Mutating a minibinder against uroporphyrin-III C-methyltransferase

The target is uroporphyrin-III C-methyltransferase from Burkholderiales.

Target sequence: MPHAKRKSLKIFVKRAYEDATPEDGYRVLVDRLWPRGRSKEILALGQWARDLAPSAALRKWFGHTPTRWEAFQRRYRLELDAQEQQQRMRSLLADAKGQPITLVYGAKDEEHNQAIVLRDVLSHLSEE

Starting binder sequence: NEDEIFEIAFNLMIYIFKKLFFDADDDDDDDDGDGDGDGADLDAYNELYNALFDYAVEAAKKNPKHRAIFIEFLKYVLSLIDDEGVYDTYEELQ

All structures and binding changes described here are computational predictions, not experimental observations.

The first mutant is L42D, in binder helix 2, where Leu42 rests against target Arg50. It is predicted to perform far worse than the starting sequence. Asp42 forms a salt bridge with target Arg36, but the binder sits in a different pose, so the original arrangement probably needs a nonpolar side chain here.

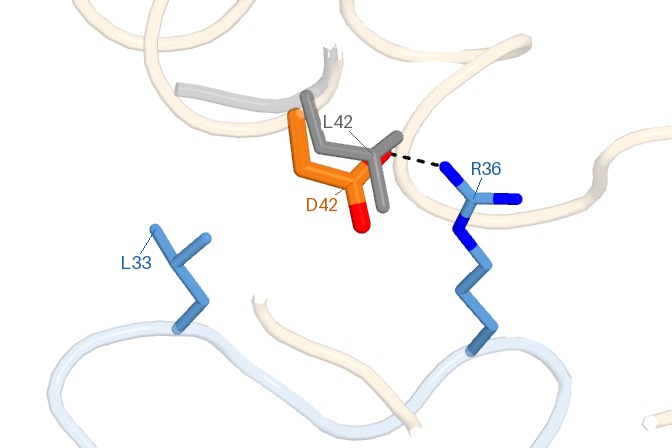
L42D near target Leu33 and Arg36, with the old binder laid onto the new pose, the old side chain gray, the new one orange and target residues blue. Here and below, any dashes link polar atoms that lie close in one sampled model; a bond that most other predictions lack is treated as absent in the text.

G85Y replaces a helix 4 glycine whose backbone hydrogen-bonds to target Tyr17. Introducing it sharply decreases predicted affinity. The new ring lies against target Tyr17 and Arg36, but binder Asp82 loses a backbone hydrogen bond with target Lys108. The added bulk may disturb a close fit.

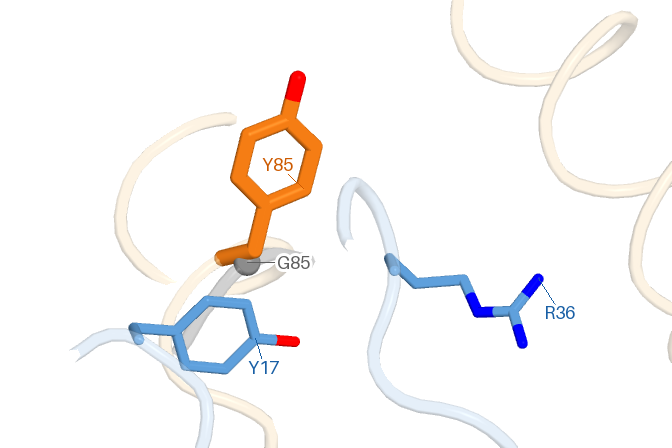
G85Y beside target Tyr17 and Arg36.

F53Y adds a hydroxyl to a helix 2 ring that leans on target Arg36. The modelled grip loosens. Tyr53 keeps that contact, while binder Asp83 stops packing against target Tyr17; why a hydroxyl should do this is unclear.

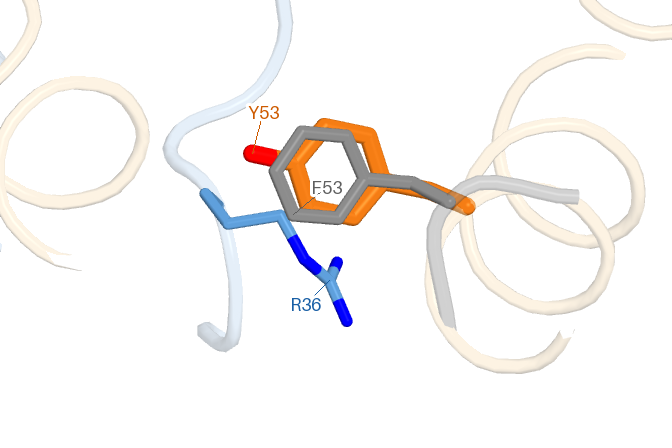
F53Y beside target Arg36.

L42I returns to the binder leucine that touches target Arg50. The predicted bottom line is improved binding, and this mutant becomes the parent sequence. Ile42 reaches target Trp48 as well as Arg50. Unlike aspartate it remains nonpolar, and its branching seems to suit this patch better than leucine's.

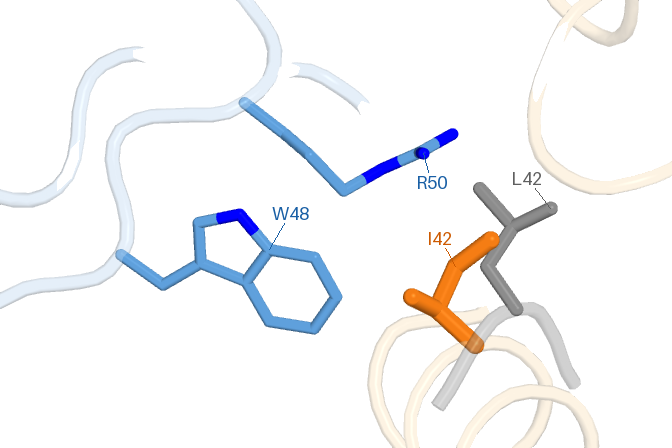
L42I with target Trp48 and Arg50.

T89D changes a helix 4 threonine that only grazes target Arg36. The interface is predicted to bind better, so the mutation joins the parent sequence. Asp89 forms a salt bridge with that arginine, and binder Asp83 gains a hydrogen bond to the arginine's backbone. Matching the charge probably turns a marginal contact into a useful one.

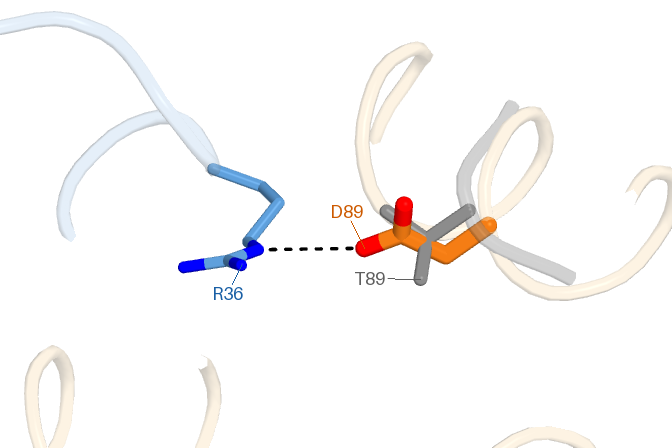
T89D beside target Arg36.

L20A/L78I alters helices 1 and 3. Binder Leu20 touches target Leu33 and hydrogen-bonds through its backbone to target Arg50, while the binder's Leu78 backbone bonds to target His64. Once both mutations are made, the modelled interaction is undermined. Ala20 only skims the surface, and Ile78 makes no lasting contact. Lost hydrophobic packing is a plausible cause, but the two effects cannot be separated.

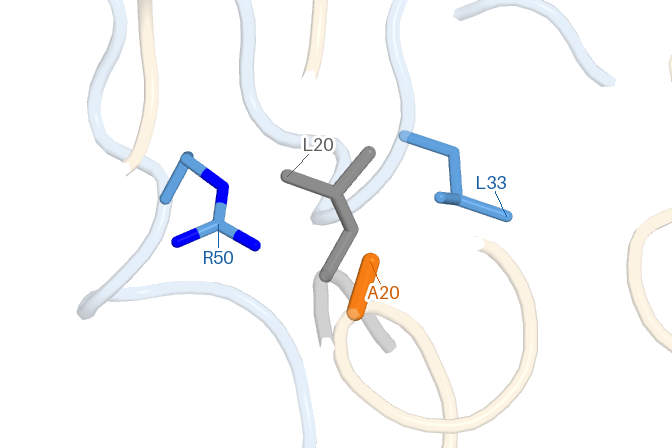
L20A with target Leu33 and Arg50.

I81S sits in the loop after helix 3, where Ile81 contacts target Leu33 and its backbone bonds to target His64. The mutant is expected to perform worse than the parent sequence. Ser81 still touches the target leucine, but the histidine bond goes, the pose shifts, and binder Leu20 comes off target Leu33. The larger hydrophobic side chain probably helps seat the binder.

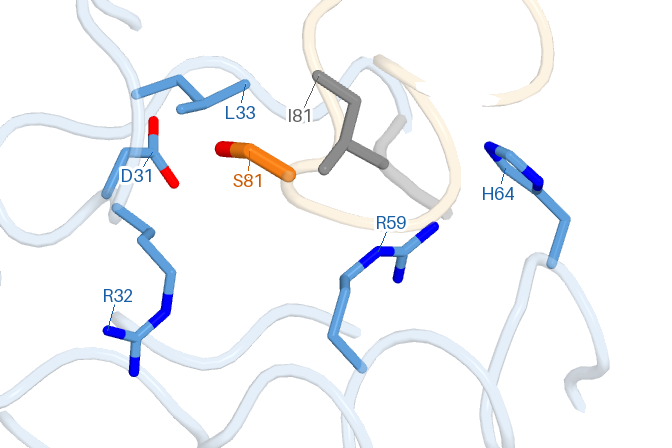
I81S among target Arg32, Leu33, Arg59 and His64.

F21E/L80Y changes Phe21 in binder helix 1, which lies against target Leu33, Ala56 and Arg59, and Leu80 in binder helix 3, which touches target Lys60. Introducing the pair increases predicted affinity, and both are carried forward. Glu21 retains the contact with target Leu33 and a backbone bond to target Arg32, and makes a salt bridge with target Arg59. Tyr80 covers target Ala56 and Lys60, and its backbone bonds to target Arg59. Charge pairing and broader ring packing may both contribute, though neither is tested alone.

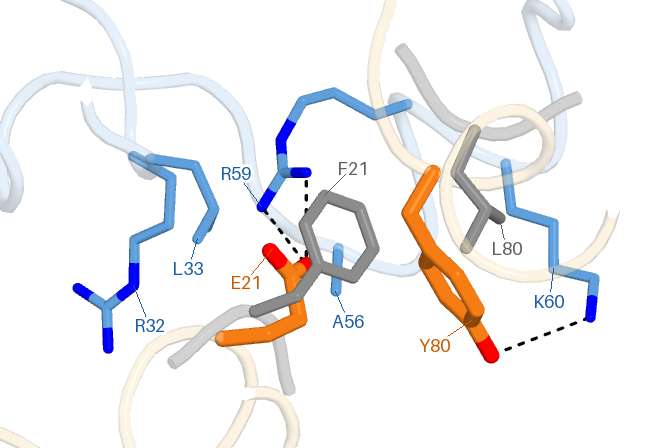
F21E/L80Y with target Arg32, Leu33, Ala56, Arg59 and Lys60.

S79N enlarges a helix 3 serine that just brushes target Arg59 and Lys60. The predicted grip loosens. Asn79 finds no stable partner, and binder Glu21 loses its packing against target Leu33, so the cost may be indirect.

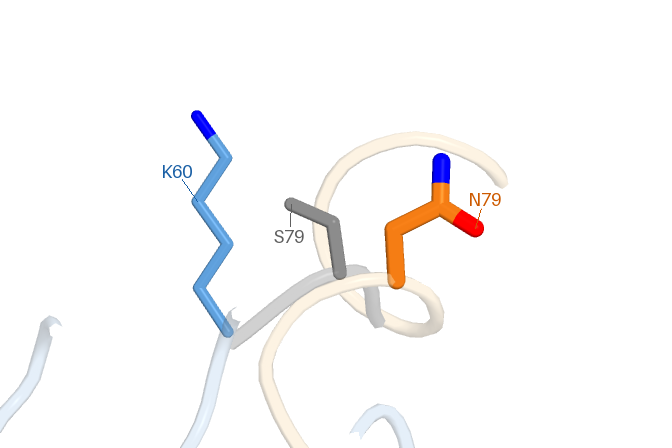
S79N near target Lys60.

F53R/G85I replaces the binder ring resting on target Arg36 and the glycine bonded to target Tyr17. The computed bottom line is much poorer binding. No reliable pose emerges, so contacts cannot explain it. Repulsion between arginines and crowding at binder position 85 are both reasonable guesses.

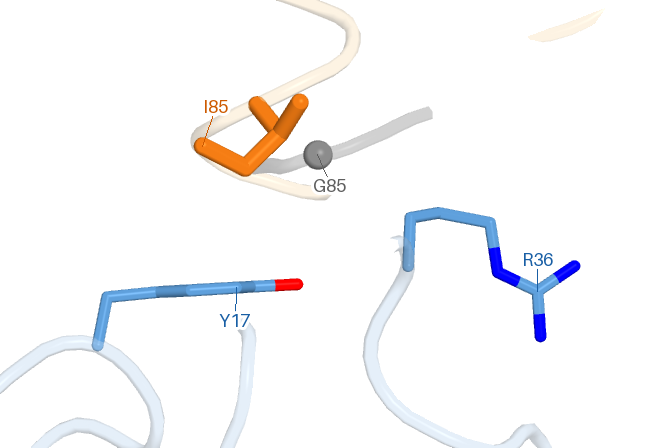
G85I with target Tyr17 and Arg36.

L20W enlarges the binder leucine that touches target Leu33 and now bonds through its backbone to target Arg32 and Arg50. The interface is predicted to bind far worse. Trp20 keeps those contacts, but binder Glu21 loses its hold on target Arg32 and Leu33, and binder Ile42 leaves target Arg50. The indole seems to fit only at the expense of other contacts.

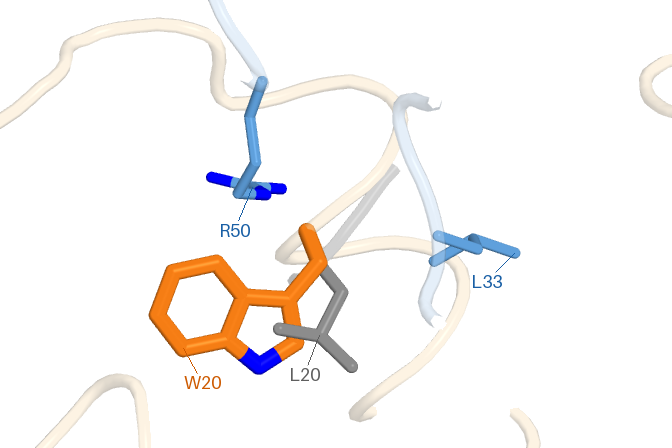
L20W with target Leu33 and Arg50.

Y80D puts an acid in place of the binder ring covering target Ala56 and Lys60. Once it is made, the computed interaction is weakened. Asp80 forms salt bridges with target Arg59 and Lys60 but gives up target Ala56, and binder Leu20 loses target Arg32 and Leu33. Extra charge pairs apparently cannot replace the fit that the ring supports.

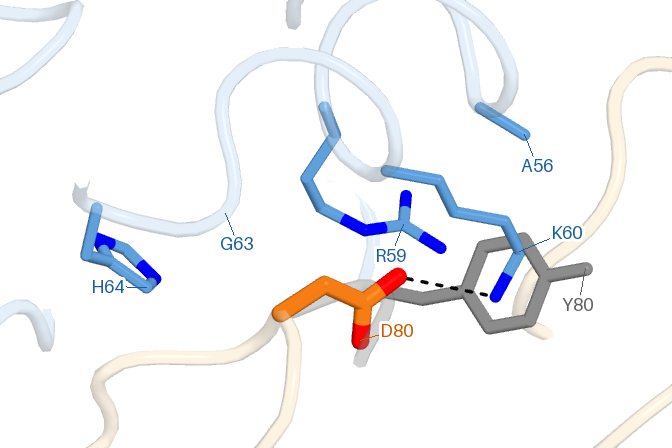
Y80D among target Ala56, Arg59, Lys60 and His64.

F22I swaps a helix 1 ring that sits against target Ala56. The mutant is predicted to perform worse than the parent sequence. Ile22 hardly reaches that alanine, and binder Tyr80 loses it too, suggesting that the two rings support each other there.

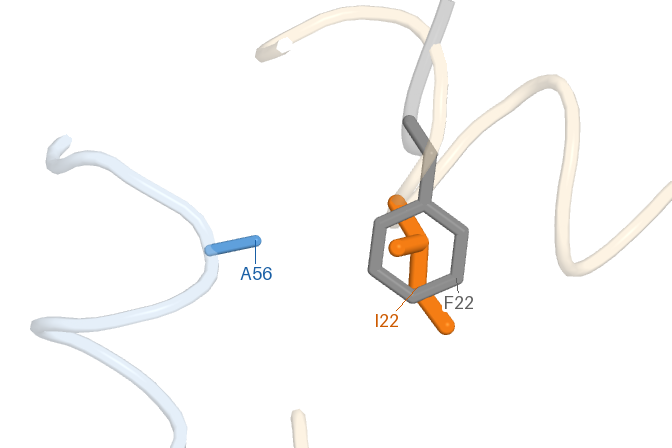
F22I beside target Ala56.

Y87L changes a helix 4 tyrosine lying along target Lys108. Introducing it leaves predicted affinity about unchanged, and it is not kept. Leu87 makes only glancing contact with the lysine, so the ring's packing appears dispensable.

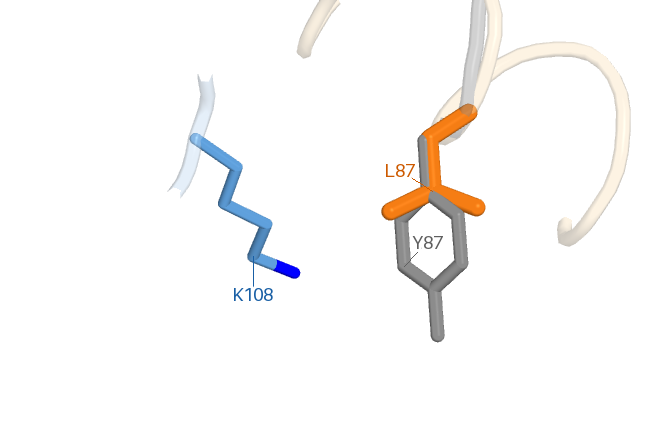
Y87L beside target Lys108.

E21L/Y80I replaces the binder glutamate paired with target Arg59 and the tyrosine spanning target Ala56 and Lys60. The modelled grip loosens. Leu21 touches target Arg32 and Leu33 but cannot form a salt bridge, and Ile80 touches only target Lys60. This fits a role for the acid, the ring or both.

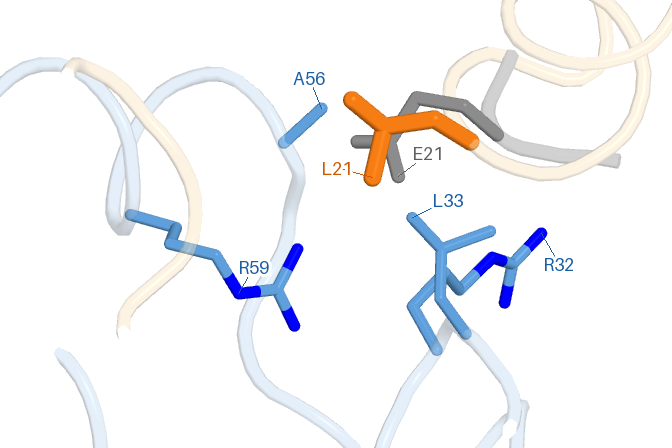
E21L with target Arg32, Leu33, Ala56 and Arg59.

N50W/D82K alters Asn50 in binder helix 2, in faint contact with target Trp34 and Arg36, and the binder's loop residue Asp82, which nestles against target His64 and bonds to the backbone of target Ala107 and Lys108. The predicted bottom line is poorer binding. Trp50 settles against target Trp34 and Arg36, while Lys82 bonds to the backbone of target Gly63 and Lys108 but loses target Ala107. A positive charge in these basic surroundings may outweigh any gain from the tryptophan, although neither mutation is isolated.

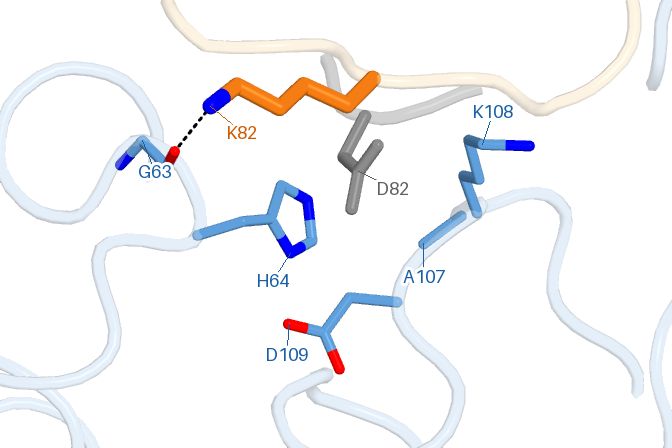
D82K among target Gly63, His64, Ala107, Lys108 and Asp109.

F53Y/S79A revisits the binder ring on target Arg36 and the serine at the edge of target Arg59 and Lys60. The interface is expected to bind worse. Both new residues contact much what the old ones did, but binder Asp83 and Asp89 lose their bonds to target Arg36. F53Y was unfavorable alone in an earlier parent sequence, so it may account for this result.

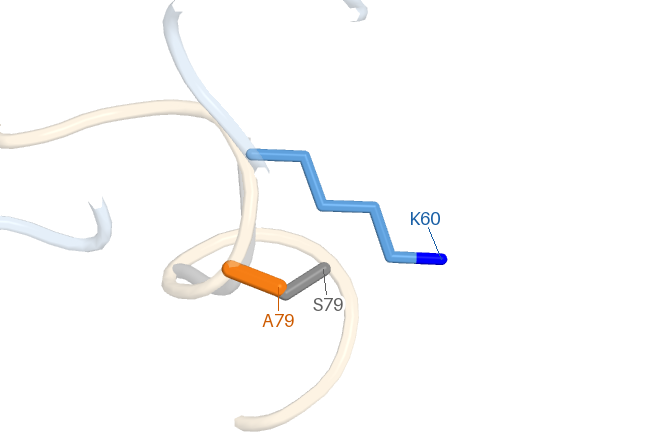
S79A near target Lys60.

L78M changes the helix 3 leucine whose backbone bonds to target His64. Once it is made, the predicted interaction is preserved at about the level of the parent sequence, which stays as it is. Met78 has no persistent target contact, suggesting that this hydrogen bond matters little.

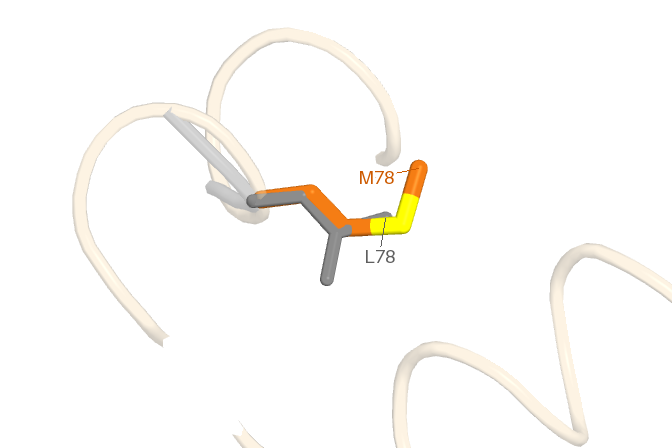
L78M, with no target residue close enough to be drawn.

The best design overall is F21E/L42I/L80Y/T89D, predicted to bind far better than the starting sequence, with a confidently modelled interface.

Final binder sequence: NEDEIFEIAFNLMIYIFKKLEFDADDDDDDDDGDGDGDGADIDAYNELYNALFDYAVEAAKKNPKHRAIFIEFLKYVLSYIDDEGVYDDYEELQ

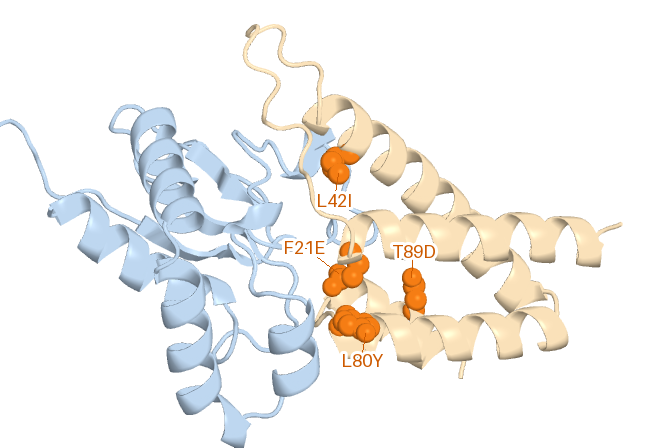
The final complex, with the target pale blue, the binder pale orange and the side chains that differ from the start as orange spheres.

The predictions favor a binder that meets this basic surface with well-placed acids while keeping its nonpolar packing. Binder Asp54 and Asp89 pair with target Arg36, binder Glu21 with target Arg59, and binder Glu84 with target Arg15. Medium-sized hydrophobic side chains suit binder positions 20 and 81, against target Leu33, and isoleucine suits position 42, against target Trp48 and Arg50. Aromatic rings are favored at binder positions 22 and 80, around target Ala56, and phenylalanine at position 53, on target Arg36. Binder Asp82, on the backbone of target Ala107 and Lys108, and binder Gly85, beside target Tyr17, look worth keeping, whereas positions 78 and 87 tolerate methionine and leucine respectively.

The predictions argue against bulk at binder position 85, tryptophan at 20, serine at 81, asparagine at 79 and tyrosine at 53. They also disfavor aspartate in place of the packing residues at 42 and 80: both mutants form new salt bridges, yet both lose predicted affinity.